The target is an RNA 2',3'-cyclic phosphodiesterase from a Nitrospirota bacterium, possibly a single domain of the full protein.

Target sequence: MRVFISINLSDEVKGEISEFMNLLKSYDAPVRWVRPEGIHLTIKFLGEVERERVELIRESLSKDLTDTKPFSITLKGTGVFPDYRRPRVLWIGIEPSDNLLEVYNKTEDSLSNIGFKKETRPFRPHITIGRVKGQYGLDPVLREIRGHKSEEFGKIDVSGIHIMESLLRPEGAVYRSVYDLNFREGGSDG

The site is made mostly of strands and loops, including a loop running from Arg169 to Gly172. A 65-residue helical minibinder sits against it.

Starting binder: EIKLTPEQIEIVEGLTFEEFKALLKAWFKANGEDPDTVDDDTANAYMHLYDDPDMLAFIAAEAAQ

This is the structural model for those sequences.
Amino acid sequence: MRVFISINLSDEVKGEISEFMNLLKSYDAPVRWVRPEGIHLTIKFLGEVERERVELIRESLSKDLTDTKPFSITLKGTGVFPDYRRPRVLWIGIEPSDNLLEVYNKTEDSLSNIGFKKETRPFRPHITIGRVKGQYGLDPVLREIRGHKSEEFGKIDVSGIHIMESLLRPEGAVYRSVYDLNFREGGSDG
Amino acid sequence: EIKLTPEQIEIVEGLTFEEFKALLKAWFKANGEDPDTVDDDTANAYMHLYDDPDMLAFIAAEAAQ
Repeated sequence: MRVFISINLSDEVKGEISEFMNLLKSYDAPVRWVRPEGIHLTIKFLGEVERERVELIRESLSKDLTDTKPFSITLKGTGVFPDYRRPRVLWIGIEPSDNLLEVYNKTEDSLSNIGFKKETRPFRPHITIGRVKGQYGLDPVLREIRGHKSEEFGKIDVSGIHIMESLLRPEGAVYRSVYDLNFREGGSDG
Repeated sequence: EIKLTPEQIEIVEGLTFEEFKALLKAWFKANGEDPDTVDDDTANAYMHLYDDPDMLAFIAAEAAQ
């Protein structure tokens, strides 16, 4: 099964993202827009994972993130991958957060200890909103993306991480939560 | 509108990251785009959160050879 570790977005935050995406969709550009269920903050892609290993992932993350407390992060800015000459991925950025970086590092270390390859590239948290299908007619969308590079799109209250399954269907990808790992406030509630 | 077959889904879901990235570069080249624009961030976004049946059908066909 295809597995990734993510942070949930609230319906309010998804609403803010959807408003921006509706503006971008109005230009009728050659972009495949991410569906609401495909809007995530991904911590780590694990790729193809045997079902027997998913419980080991849950156990390892639960142990290593047991002392993590809830925190907030800010959706801020926009960008593209790889660059604006030939953009392929359109995204909303995350303002730097020491707490998010700590969750990322603990996740990487925890899963490395049970045999998953550790990421060596810098952590670049983002929310993918669209994929470019062609270059003709793209300029109005790119202008909006550039124009919002300092825009604040709202806050995410990070109260846990989720072990997600990605399922490829004839019409596209579908996502399911396999396990939810909740952070505890002050060590009293989860 | 293109829909993936069960066989195409199985092929794509069986690809490693490096295999998928290489086939994504082939897709870009086949569409007259520069394959060197496929960095790891781009390939990750396409592999895990991407739902374009046209691209995935191409990748499945190339992987089956």

All structures and binding effects described here are predicted by computer, and none has been measured in a laboratory. Each step makes substitutions in the binder and is compared with the reference, the best design up to that point, beginning with the starting binder.

Step 1. The binder's Glu33, in a loop, forms salt bridges with target Arg86 and Arg88. What does Glu33Tyr do?

Result: The predicted effect is negative, and the variant cannot be placed reliably on the target. Tyrosine has no charge to offer the arginines, which probably accounts for the loss.

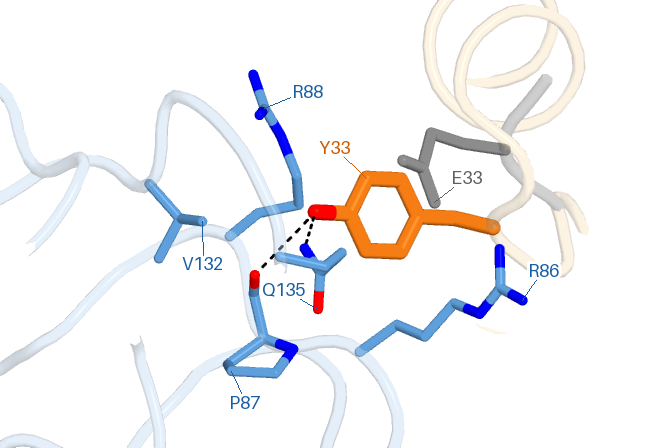
Glu33Tyr near target Arg86, Arg88 and Gln135, with the old side chain gray, the new one orange and target residues blue. Dashes in these pictures mark polar contacts in a single prediction; the text follows the consensus of the predictions, so the two can differ.

Step 2. Pro53, in the binder's fourth helix, only grazes target Arg32 and Pro170. What follows from Pro53Arg?

Result: The predicted effect is neutral, so the reference stands. The arginine lies against target Glu171 and hydrogen-bonds to its backbone, while binder Leu49 loses touch with target Tyr175. These changes may cancel, or this peripheral position may matter little.

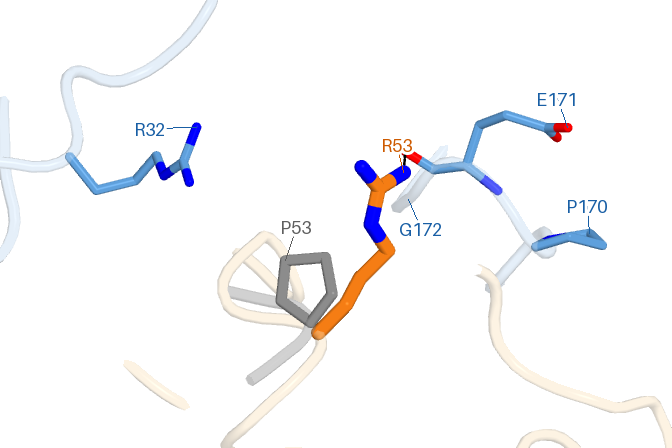
Pro53Arg beside target Arg32, Pro170 and Glu171.

Step 3. Thr42, in the binder's third helix, rests against target Arg88, and Asp51, in the following loop, brushes target Arg32 and Arg35. How does Thr42Leu + Asp51Gln fare?

Result: This pair has a negative predicted effect and yields no dependable binding arrangement. Leucine may crowd Arg88, or the basic surface may miss the aspartate's charge. The step cannot separate these explanations.

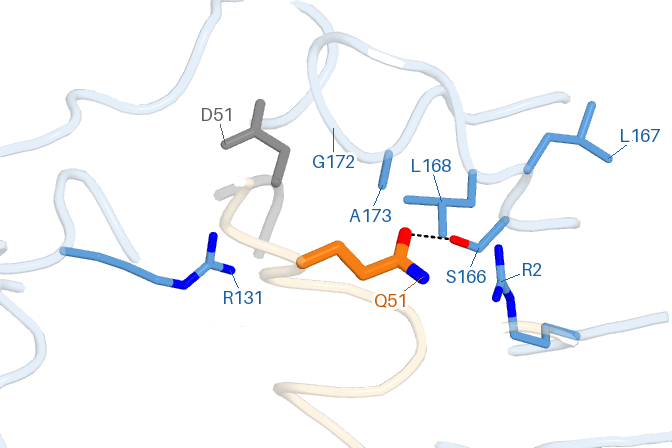
Asp51Gln with target Arg2, Arg131 and Leu168.

Step 4. Binder Glu33 still pairs with target Arg86 and Arg88, and Pro53 still skims target Arg32 and Pro170. What comes of Glu33Val + Pro53Ala?

Result: The effect is predicted to be negative, with the binder's placement uncertain. Position 53 accepted a drastic change in step 2, so removal of the acid at 33 is the likelier cause, although neither substitution is tested alone.

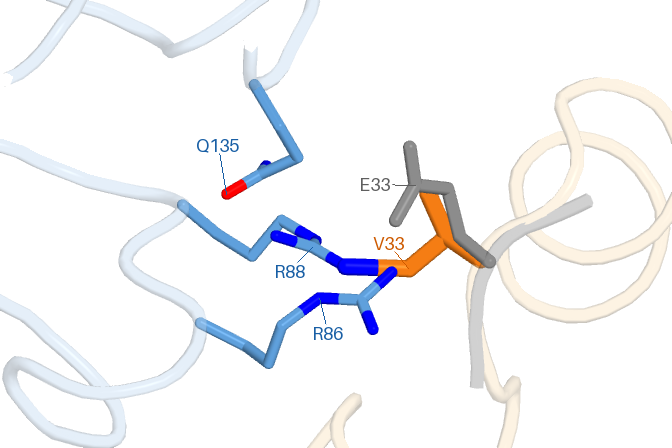
Glu33Val near target Arg86, Arg88 and Gln135.

Step 5. Glu13, in the binder's first helix, touches target Leu168 and hydrogen-bonds to its backbone. Leu49, in a loop, meets target Tyr175. What is the effect of Glu13Leu + Leu49Glu?

Result: The prediction is essentially unchanged, and neither substitution is kept. Leu13 retains the contact with Leu168 but not the hydrogen bond. Glu49 forms a salt bridge with target Arg131 and a backbone hydrogen bond to Tyr175. A gain at one position could be masking a loss at the other.

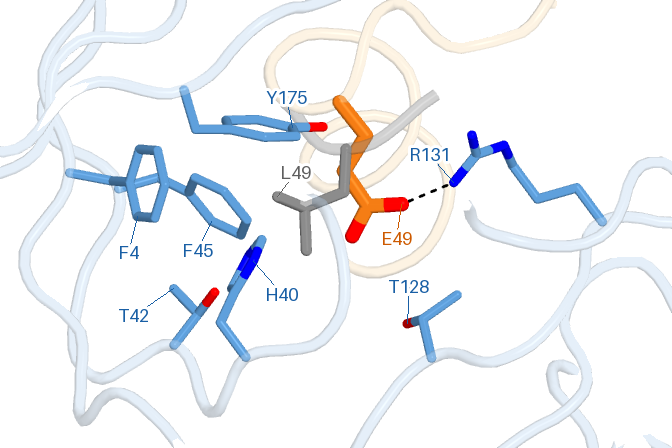
Leu49Glu among target Phe45, Thr128, Arg131 and Tyr175.

Step 6. In the binder's third helix, Ala45 touches target Val89 and His48 lies against target Phe45. What happens with Ala45Asp + His48Glu?

Result: The predicted effect is strongly positive, and this design becomes the reference. Asp45 keeps the Val89 contact, hydrogen-bonds to target Thr128, and engages target Arg131 through a salt bridge and a backbone hydrogen bond. Glu48 stays against Phe45. Elsewhere, binder Leu4 and Pro53 settle against target Pro170 and Glu171, respectively. A short acid seems well matched to the hydroxyl and positive charge around position 45, but the credit belongs to the pair.

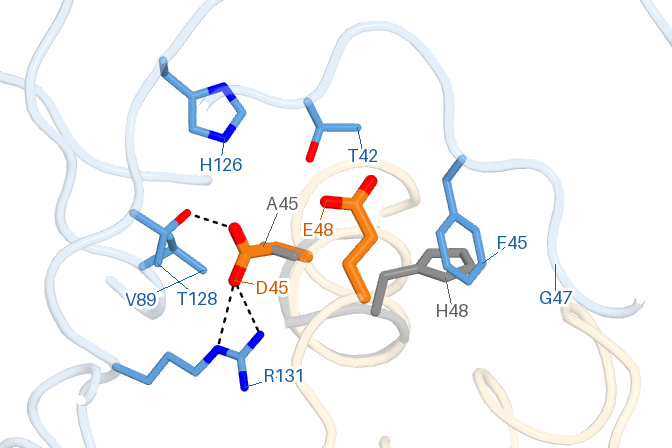
Ala45Asp + His48Glu with target Phe45, Val89, Thr128 and Arg131.

Step 7. The binder's loop residue Tyr50 contacts target Arg2 and Leu168 and shares a backbone hydrogen bond with target Ala173. What does Tyr50Arg bring?

Result: A neutral predicted effect leaves the reference in place. Arg50 preserves those contacts and adds hydrogen bonds to target Ser166, but puts a positive charge close to Arg2. Binder Glu13 gains a salt bridge with Arg2, while several backbone hydrogen bonds elsewhere disappear. The gains and costs appear to balance.

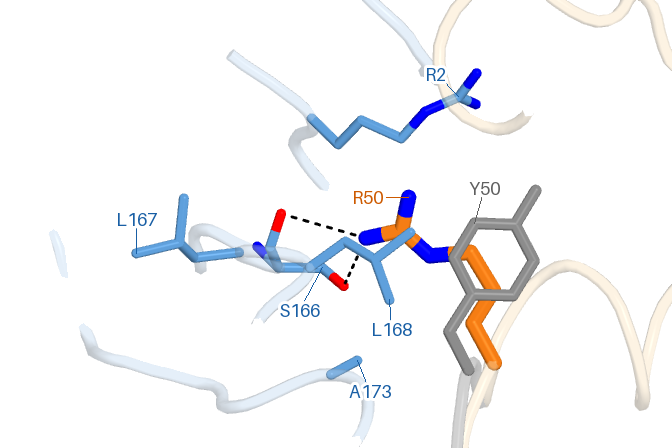
Tyr50Arg beside target Arg2, Ser166, Leu168 and Ala173.

Step 8. Asn44, in the binder's third helix, makes only glancing contact with target Arg121. How does Asn44Tyr compare?

Result: Here the predicted effect is positive, and Tyr44 enters the reference. The tyrosine rests against Arg121. Aromatic rings are good partners for arginine, so this contact may help, although simply replacing asparagine, a poor helix former, could also contribute.

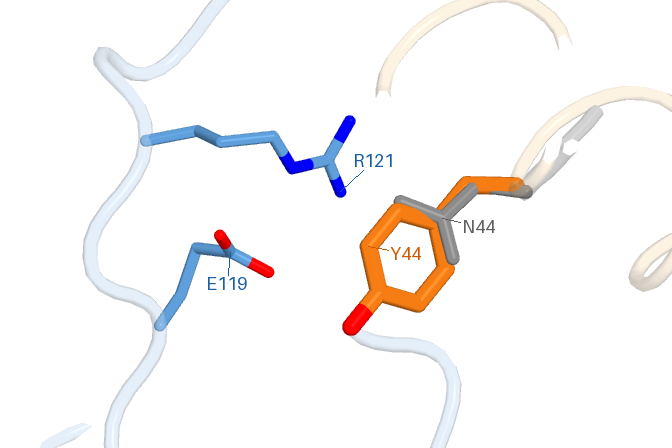
Asn44Tyr near target Glu119 and Arg121.

Step 9. On that same helix, Asp41 touches target Phe81 and forms salt bridges with target Arg121 and Arg124, while Tyr44 leans on Arg121. What does Asp41Trp + Tyr44Asn do?

Result: The predicted effect is strongly negative, and the binder shifts on the target. Trp41 makes only a backbone hydrogen bond to Arg121, and Asn44 now meets target Thr42 and His126. Restoring asparagine undoes step 8, but the size of the drop suggests that trading the salt-bridging acid for a bulky ring also costs something.

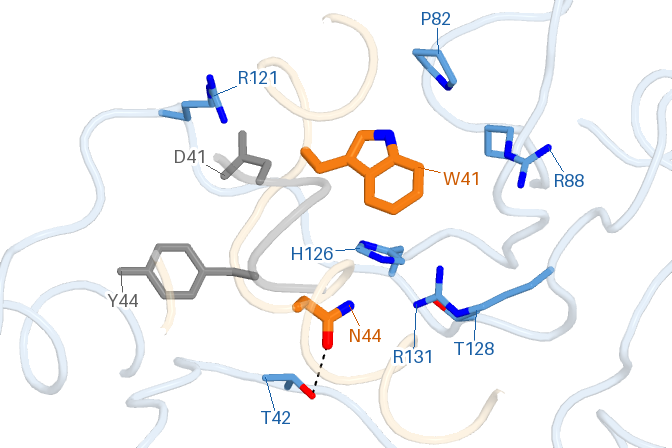
Asp41Trp + Tyr44Asn near target Thr42, Arg121 and His126, with the reference binder overlaid on the variant's pose.

Step 10. Binder Asp45 bonds to target Thr128 and Arg131 beside Val89. Asp51 now forms salt bridges with target Arg32 and Arg131. What follows from Asp45Leu + Asp51Ser?

Result: No reliable pose emerges, and the predicted effect is large and negative. Both substitutions remove an acid from Arg131, and leucine cannot hydrogen-bond through its side chain. Lost charge pairing is a plausible cause, with each position's share unknown.

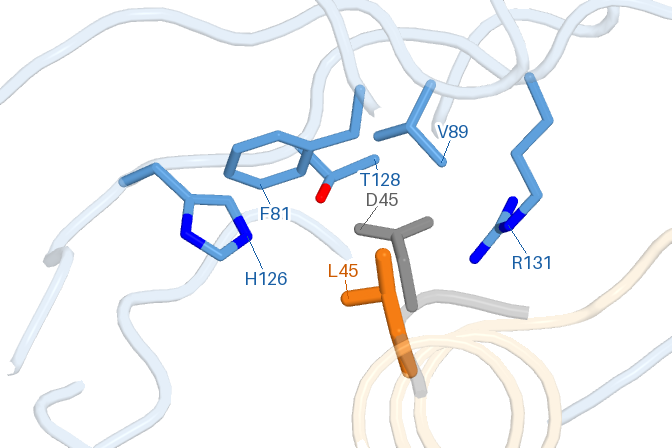
Asp45Leu among target Val89, His126, Thr128 and Arg131.

Step 11. In the current reference, binder Glu33 lies along target Arg88 and forms a salt bridge with it. What is expected of Glu33Arg?

Result: Its predicted effect is strongly negative, and the model cannot settle on a placement. Reversing the charge presumably turns attraction into repulsion, in keeping with the losses seen when tyrosine or valine replaces this acid.

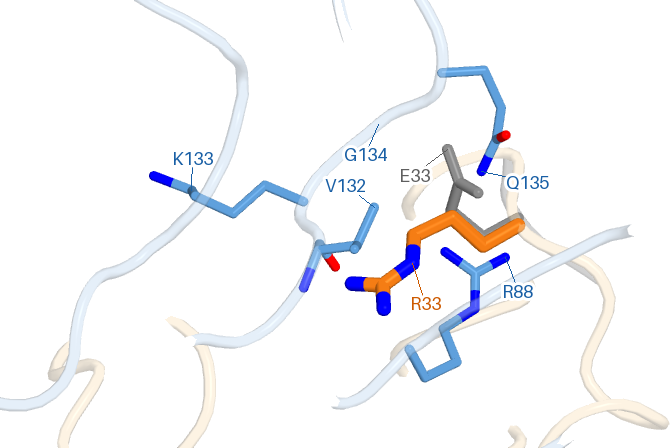
Glu33Arg near target Arg88, Lys133 and Gln135, with the variant overlaid on the reference pose.

Step 12. Glu48, late in the binder's third helix, touches target Phe45 and by now also hydrogen-bonds to target Thr42. How does Glu48Pro fare?

Result: The substitution has a large negative predicted effect. Pro48 still meets Phe45 and makes backbone hydrogen bonds to target Ser166 and Tyr175, but the bond to Thr42 is gone. Neighboring binder Leu49 exchanges target Gly38 and Thr128 for Tyr175. Proline lacks both a polar side chain and a backbone NH, so it may distort the helix end as well as dropping a contact.

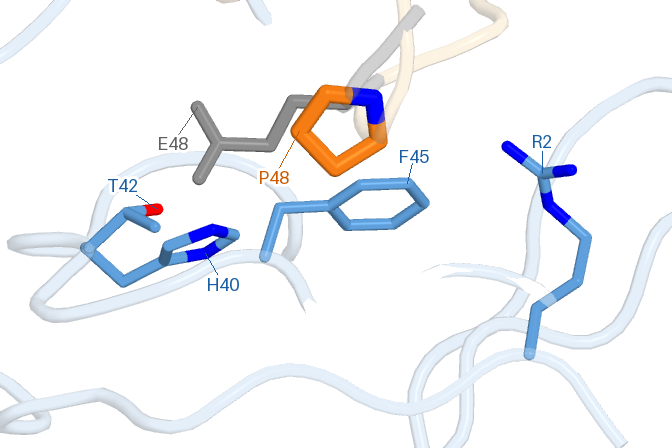
Glu48Pro with target His40, Thr42 and Phe45.

Step 13. The binder's loop residue Thr37 contacts target Pro82, Arg86 and Arg88, hydrogen-bonding to the last. Tyr44 rests on target Arg121. What comes of Thr37Ser + Tyr44Ala?

Result: The predicted effect is positive, making this the new reference. Ser37 keeps only its contacts with Arg86 and Arg88, without the hydrogen bond, and Ala44 hardly reaches Arg121. Elsewhere, binder Glu33 gains a hydrogen bond to target Gln135 and Glu13 meets target Arg2. The local contacts do not explain the gain. Alanine's preference for helices may contribute, and the ring at 44 is dispensable in this combination.

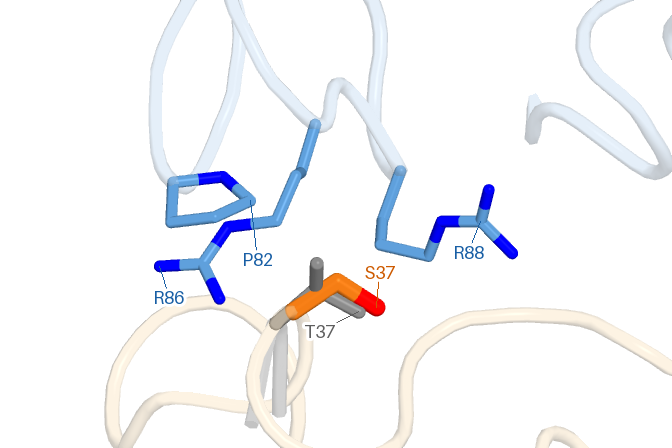
Thr37Ser beside target Pro82, Arg86 and Arg88.

Step 14. Ile9, in the binder's first helix, nestles against target Leu168, Arg169 and Pro170. Asp36, in a loop, grazes target Arg86. What happens with Ile9Arg + Asp36Leu?

Result: The pair's predicted effect is strongly negative. Leu36 touches Arg86, but Arg9 finds no lasting partner, and binder Lys3 loses its hold on target Pro170 and Glu171. A long, charged side chain probably suits this largely nonpolar patch poorly, though losing the acid at 36 may also matter.

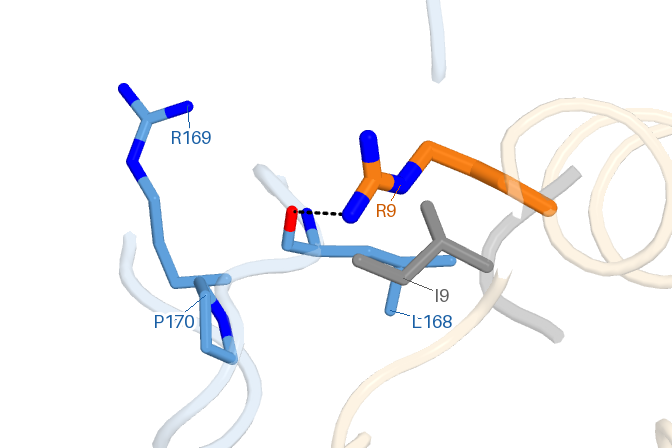
Ile9Arg beside target Leu168, Arg169 and Pro170.

Step 15. Binder Glu33 engages target Arg88 and Gln135, and Asp51 pairs with target Arg32 and Arg131. What is the effect of Glu33Asp + Asp51Phe?

Result: The prediction is negative by a wide margin. Asp33 forms salt bridges with target Arg86 and Arg88 but loses Gln135. Phe51 lies against target Arg32, Val34 and Arg131 with no charge to pair with the arginines. That lost charge is a likely cause, although the shorter reach at 33 cannot be excluded.

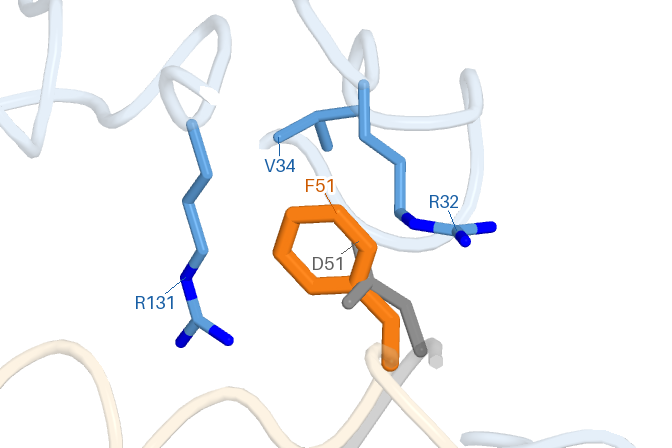
Asp51Phe among target Arg32, Val34 and Arg131.

Step 16. Binder Glu13 touches target Arg2 and Leu168 and hydrogen-bonds to the Leu168 backbone. What does Glu13Trp do?

Result: The predicted effect is strongly negative. Trp13 spreads over target Arg2, Ser166, Leu167 and Leu168 but loses the hydrogen bond. Binder Ile9 parts from target Pro170, and Lys3 loses its salt bridge with target Glu171. Leucine also gave up the hydrogen bond, in the neutral pair of step 5, so tryptophan's bulk is the more likely problem.

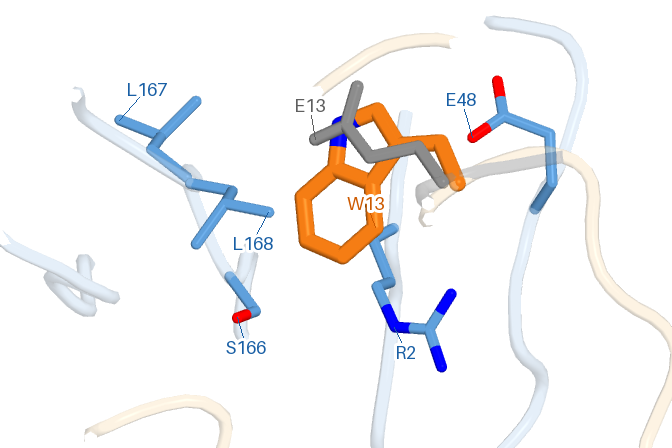
Glu13Trp with target Arg2, Ser166, Leu167 and Leu168.

The best design is the one from step 13, which differs from the start by Thr37Ser + Asn44Ala + Ala45Asp + His48Glu. Its predicted binding is far better than the starting binder's, and its interface is modelled with confidence.

Final binder: EIKLTPEQIEIVEGLTFEEFKALLKAWFKANGEDPDSVDDDTAADYMELYDDPDMLAFIAAEAAQ

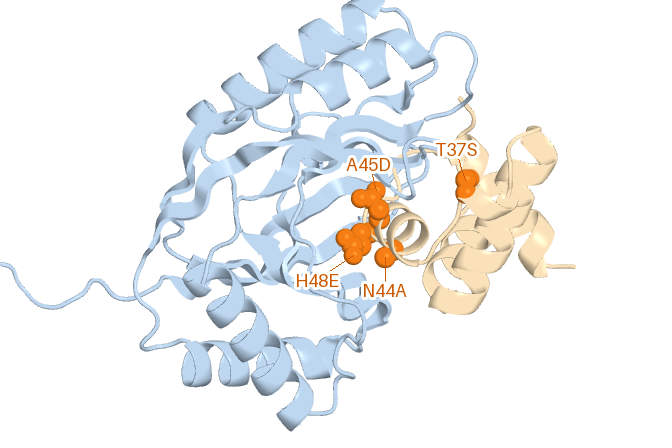
The final complex, with the target pale blue, the binder pale orange and side chains that differ from the start as orange spheres.

For this target, the predictions favor acidic side chains facing its arginines: binder Glu33 at Arg88, Asp41 at Arg121 and Arg124, Asp45 at Arg131 and Thr128, and Asp51 at Arg32 and Arg131. The evidence is most direct for Glu33, since the others change only in pairs. Glutamate is also favored at 48, against target Phe45.

Around target Leu168 and Pro170, the favored design uses nonpolar side chains, namely Leu4, Ile9, Val12 and Leu56, although only Ile9 is probed. Small residues serve together at binder positions 37 and 44, and positions 50 and 53 each tolerate arginine without gain. The predictions argue against removing or reversing the arginine-facing charges, placing proline at 48 or tryptophan at 13, and probably putting a charge at 9.